Changes to a helical minibinder against a fish CARD domain

The target was a CARD domain-containing protein from Percomorphaceae, possibly a single domain of it.

Target sequence: ELKSKGKENKQKDKNIHFVECHRAALINRVSETGAILDKLREKDLISDENYDNVRGFKTTRNQMREILKIVTTKKGKDALYEILKGMKSLRPLMSELQGSQ

The starting design was an 88-residue minibinder: SLEELYEALEFIRKYIDGFENKVTAKYKKLIAKGENKKELEDKLDSVQDLIEVEREKIVKRVIKEGITDKKEIMKLLNKKVKKVKAAM

The site was mostly helical and strongly basic. Target R23, R61, R65 and K69 lay alongside acidic E20 and E66, with K14, K58 and K77 further out and nonpolar surface at I16, I27 and F57. The binder met it with helices 1 and 2. All structures and binding effects described here were computed, and none was measured.

Each mutant was made from the baseline, the best design up to that point. Swaps always refer to binder residues.

1. The bottom line on L2N, D17K, K64I and E65K was far poorer predicted binding. In helix 1, L2 had rested against target D13 and K14, and D17 against target K69, while positions 64 and 65 in helix 2 had no lasting contact. The mutant could not be placed reliably. A lysine facing K69 may have been repelled, but no swap was tested alone.

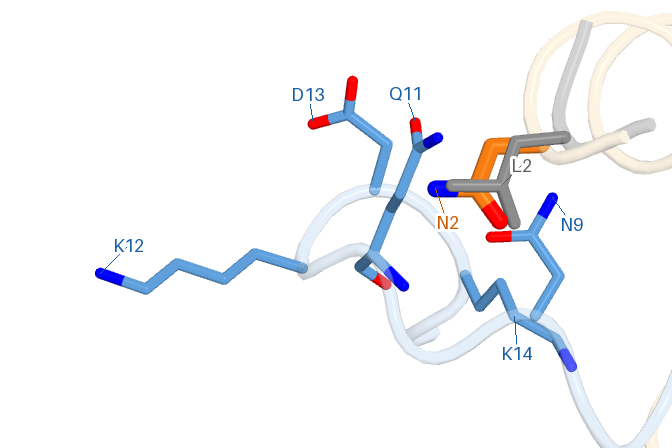
L2N, laid onto the earlier design's pose near target D13 and K14, with the old side chain gray, the new one orange and target residues blue. Each close-up shows one of several predicted models, with close polar atoms joined by dashes; a bond that most other predictions lack is treated as absent in the text.

2. The D49N variant was predicted to bind the target far worse. D49, in helix 2, had formed salt bridges with target R61 and R65, and with asparagine there, no convincing complex emerged. The amide kept the size but removed the charge, suggesting that the starting design leaned heavily on that attraction.

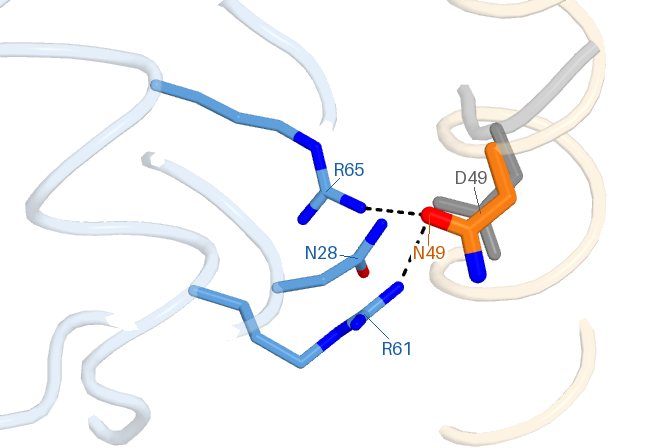
D49N with target R61 and R65.

3. Given L2E, Q48L, D49N and E52D, the binder was expected to bind better, and this became the baseline. E2 only grazed target N15. L48 gave up the glutamine's hydrogen bond to target R65 but still lay against that side chain, and N49 hydrogen-bonded to R61 and R65. E52 had paired with target R23 and touched I27, whereas the shorter D52 bridged R23 and R65. Binder E20 also gained a salt bridge to R23. D49N was thus tolerable in this company, perhaps because D52 now supplied negative charge to R65.

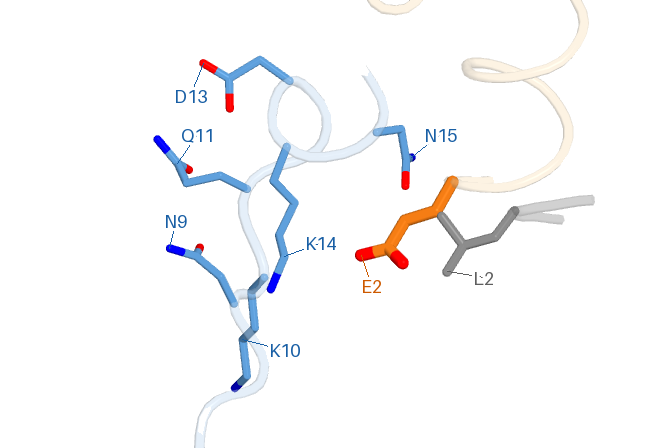
L2E with target D13, K14 and N15.

4. For I16A, the predicted result was improved binding, and the swap was carried forward. Neither isoleucine nor alanine at this helix 1 position kept in contact with the target, so the contacts did not explain the gain. Alanine favors helices and might have let the binder's own helices settle differently.

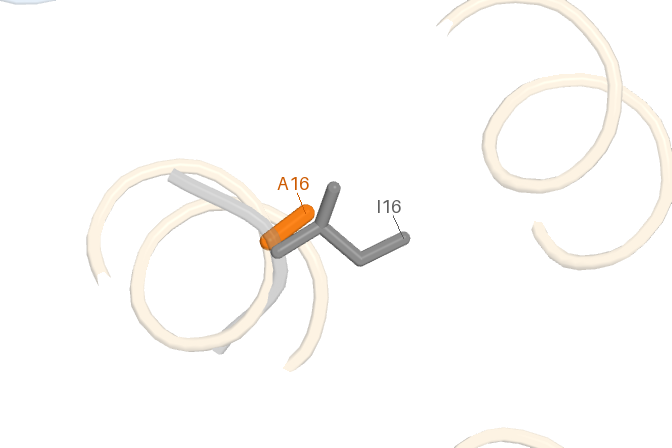
I16A, with no target residue close enough to be drawn.

5. The variant with E10K, N21T, E41D and I63M bound far worse in the model. Reversing the charge at position 10 in helix 1 removed a salt bridge to target K77, and T21 only brushed target K69, to which N21 had hydrogen-bonded. In helix 2, D41 kept the salt bridge to target K58, and M63 made fuller contact with target I16. Binder L5 and R13 lost touch with target N15 and T72, respectively. The losses along helix 1 seemed the likeliest cause.

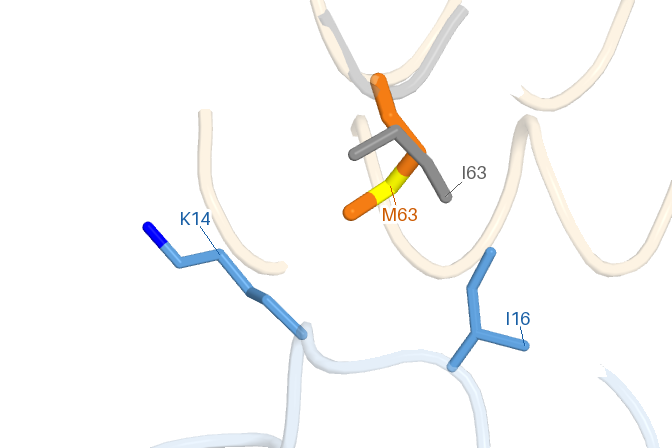
I63M with target K14 and I16.

6. With A16V, N21D, D42N and M88Q, the binder was expected to bind far worse. D21 turned the hydrogen bond to target K69 into a salt bridge, and binder D45 gained one to target R65, but binder E10 lost its pairing with target K77. Positions 16, 42 and 88 had no stable contact before or after. The new ion pairs were evidently not enough, and valine may have undone the benefit of A16.

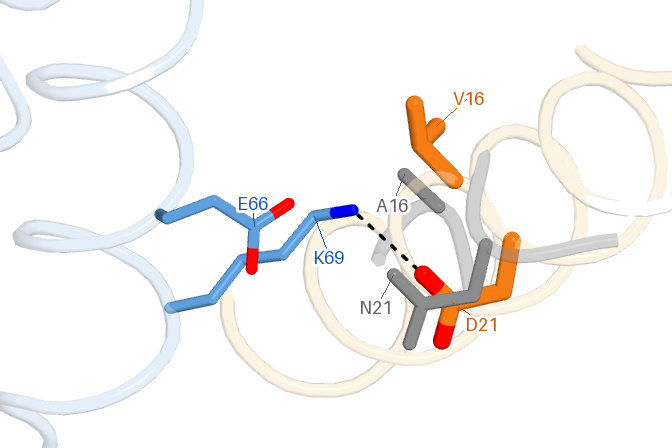
N21D and A16V with target E66 and K69.

7. The net effect of N21E and E41Q was far weaker predicted binding. The longer E21 hardly reached target K69, forfeiting the asparagine's hydrogen bond, and neutral Q41 no longer engaged target K58. Each helix lost a polar link, and either loss could have mattered.

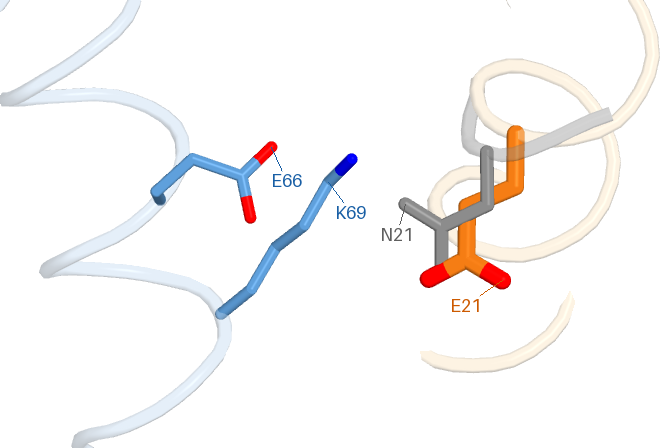
N21E with target E66 and K69.

8. The mutant carrying R13H and D45Q was predicted to bind far worse. R13, in helix 1, had lain against target T72 despite the like charge of nearby K77, and D45, in helix 2, had paired with target R61. No dependable binding mode remained. Histidine may have been too short for T72, and glutamine offered the arginine no countercharge.

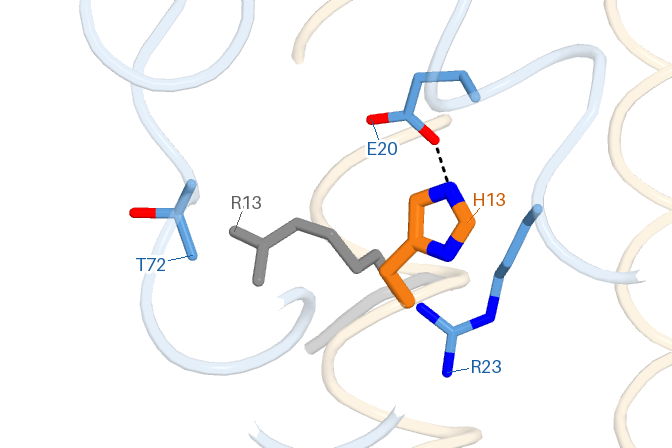
R13H with target E20, R23 and T72.

9. Given E2K, D17S, E20K and E41R, the binder was expected to bind far worse. All the replaced acids had faced basic target residues: E2 against K14, D17 against K69, E20 paired with R23 and K69, and E41 with K58. The model could not settle on a complex. Although binder E20 had sat near the like-charged target E66, adding so much positive charge opposite a basic surface probably cost more than it relieved.

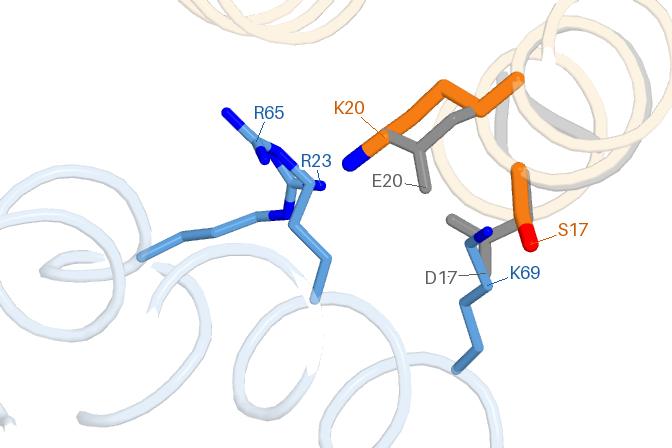
E20K and D17S, laid onto the earlier design's pose, with target R23, R65 and K69.

10. The bottom line on D17N and R55D was far poorer computed binding. D17 had contacted target K69, and R55, in helix 2, had lain along target R23. An acid at 55 might seem a better partner, but the mutant had no well-defined position on the target. Arginines can stack despite their charge, so losing that contact, neutralizing D17, or both could have been responsible.

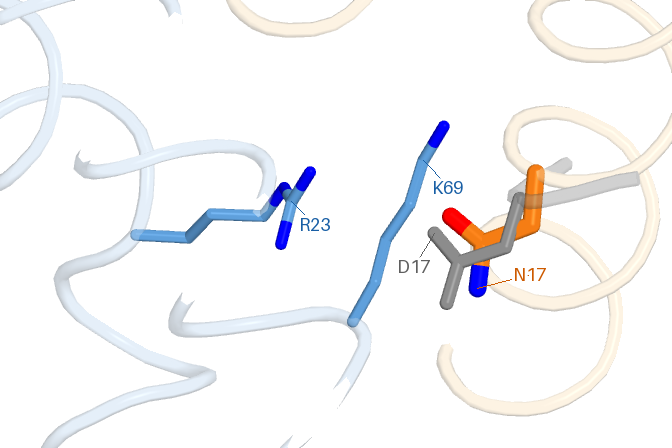
D17N with target R23 and K69.

11. The variant with E2Q, L9R, T24D and V59T was modelled as binding far worse. The binder shifted, with position 2 moving from target K14 to D13 and position 9 from target N15 to I16. The light contacts of T24 with target F57 and of V59 with target I16 disappeared. Binder L5 left target N15, and binder E10 and R13 parted from target K77. A long, charged side chain replacing L9 may have displaced helix 1.

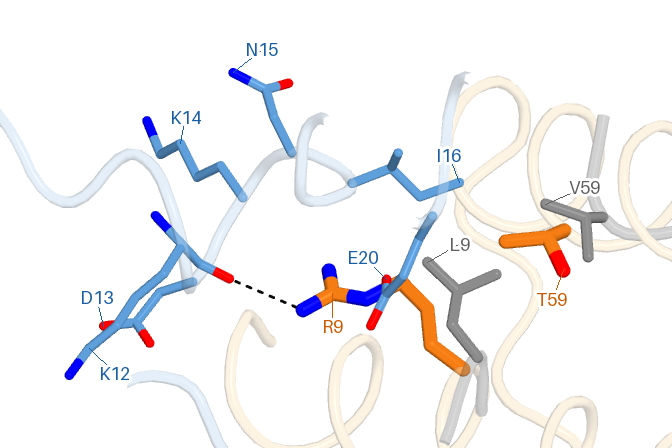
L9R and V59T with target K14, N15 and I16.

12. With E10D and N21D, the binder was expected to bind worse, though the drop was less severe than in the other losses so far. The shorter D10 lost the salt bridge to target K77, suggesting that reach mattered as well as charge. D21 again paired with target K69 but also lay near acidic E66, a conflict that neutral asparagine had avoided.

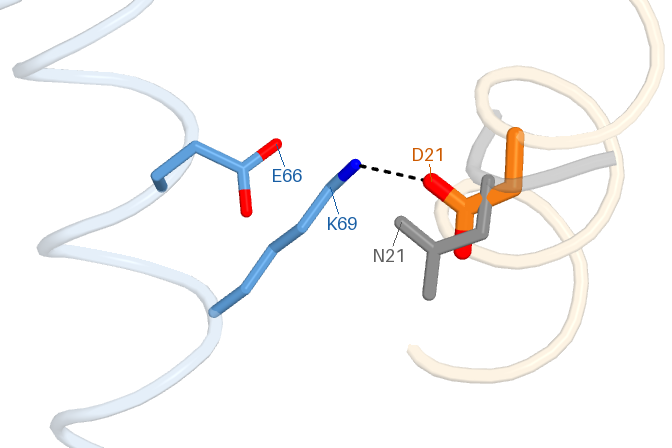
N21D with target E66 and K69.

13. For L5I, L9Y, E10R and L48F, the predicted result was far poorer binding. I5 lost the leucine's contact with target N15, and R10 lost the glutamate's link to target K77. Y9 left N15 to touch target I16 and hydrogen-bond to target E20, while F48 spread across target N62 and R65. The binder moved, and its R13 traded target T72 for a salt bridge with target E20. The larger rings found new contacts, but apparently in a less favorable arrangement.

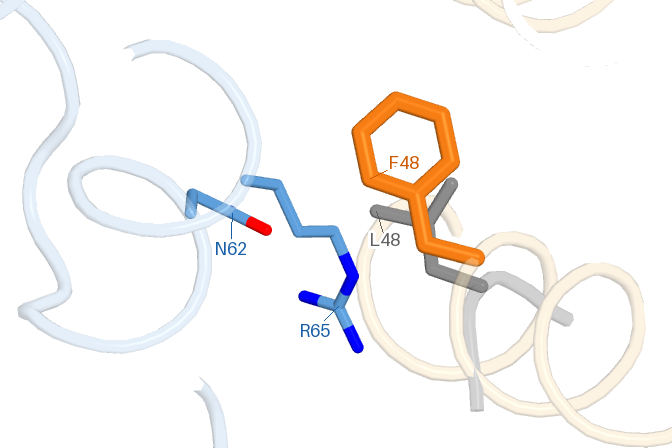
L48F with target N62 and R65.

14. The variant with D45E and N49H was predicted to bind better and became the baseline. The longer acid at 45 switched its salt bridge from target R61 to R65, while H49 only skimmed R65, to which N49 had hydrogen-bonded. Binder K28 gained a contact with target F57. E45 may have taken over at R65 with a charged interaction, though neither swap could be credited separately.

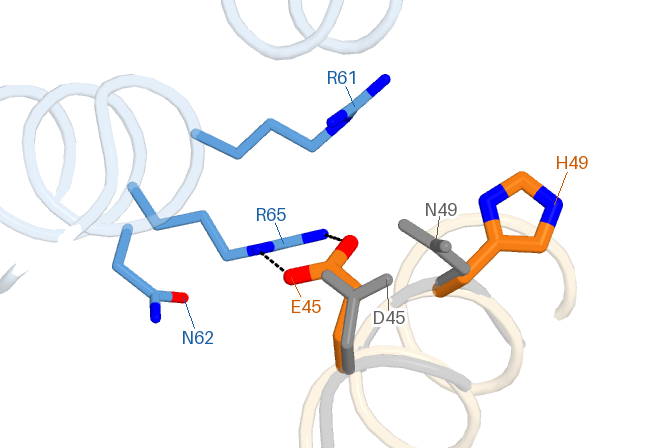
D45E and N49H with target R61, N62 and R65.

15. Given K28R and D52N, the binder was expected to bind far worse. K28, in helix 1, had rested on target F57, and D52 had bridged target R23 and R65. The mutant yielded no trustworthy complex. K28R preserved charge, so neutralizing the acid shared by those arginines was the more plausible cause.

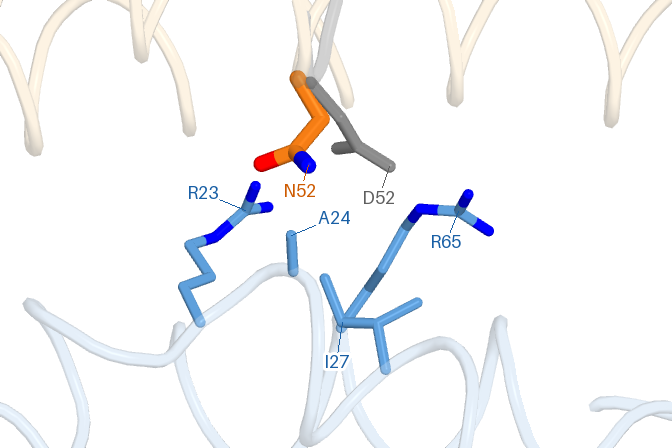
D52N, laid onto the earlier design's pose, with target R23, I27 and R65.

16. The net effect of E2D, D17I, E20S and K28R was far weaker predicted binding, with the binder's placement left uncertain. By now E2 formed a salt bridge with target K14, and binder E20 paired with target R23, R65 and K69. D17 had touched K69, and K28 target F57. Serine had neither the charge nor the length for E20's role, and isoleucine removed another acid beside K69, which together may explain much of the loss.

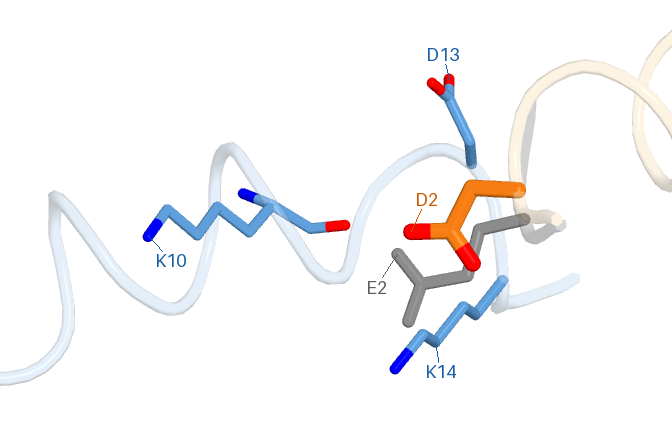
E2D with target K10, D13 and K14.

17. The variant with E2D, R13H, E20W and R55Y was predicted to bind far worse and could not be positioned with any certainty. The swaps shortened the acid facing target K14 and replaced the arginines lying on target T72 and R23. Tryptophan also put a bulky, neutral ring where glutamate had linked R23, R65 and K69. Aromatic rings can interact well with cations, but here they apparently could not stand in for the original side chains.

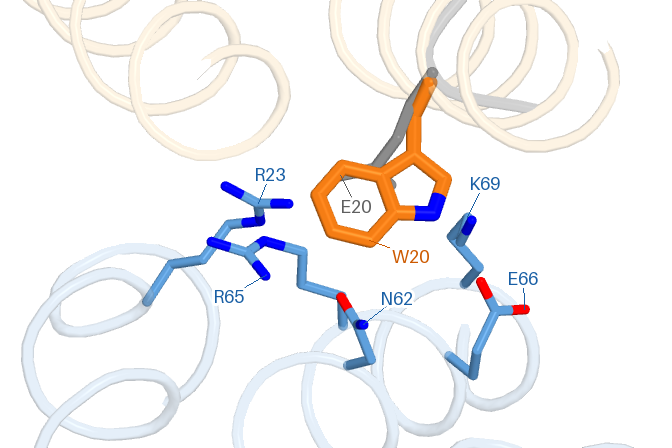
E20W, laid onto the earlier design's pose, with target R23, R65 and K69.

The best design overall was mutant 14, which differed from the start by L2E, I16A, D45E, Q48L, D49H and E52D. It was predicted to bind far better than the starting design, with a confidently modelled interface.

Final sequence: SEEELYEALEFIRKYADGFENKVTAKYKKLIAKGENKKELEDKLESVLHLIDVEREKIVKRVIKEGITDKKEIMKLLNKKVKKVKAAM

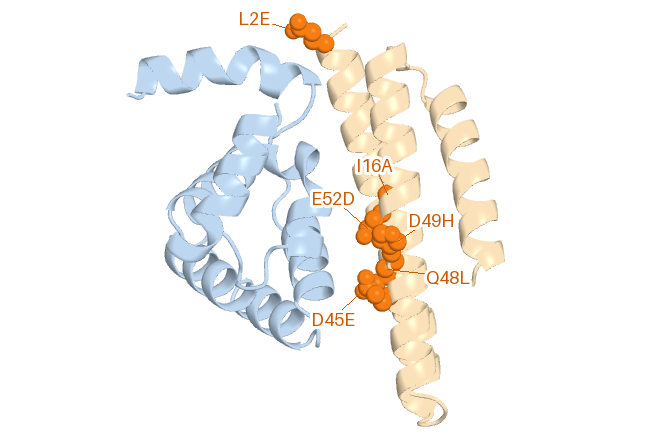
The final complex, with the target pale blue, the binder pale orange and side chains that differ from the start as orange spheres.

Taken together, the predictions favored acids aimed at target R23, R65 and K69. Binder E20, E45 and D52 carried this center, supported by leucine at 48 against R65, and by aspartate at 17 and neutral asparagine at 21 beside K69. At the edges, glutamates at 2, 10 and 41 reached target K14, K77 and K58. The long side chains of binder R13, K28 and R55 lay against target T72, F57 and R23, and alanine was preferred to isoleucine at 16, away from the interface.

The predictions generally disfavored neutralizing or reversing those acids, shortening E10, placing an acid at 21 near target E66, or enlarging L9. Position 49 could give up its charge in designs that also had D52. Because most swaps came in groups, the overall charge pattern was better supported than any single preference.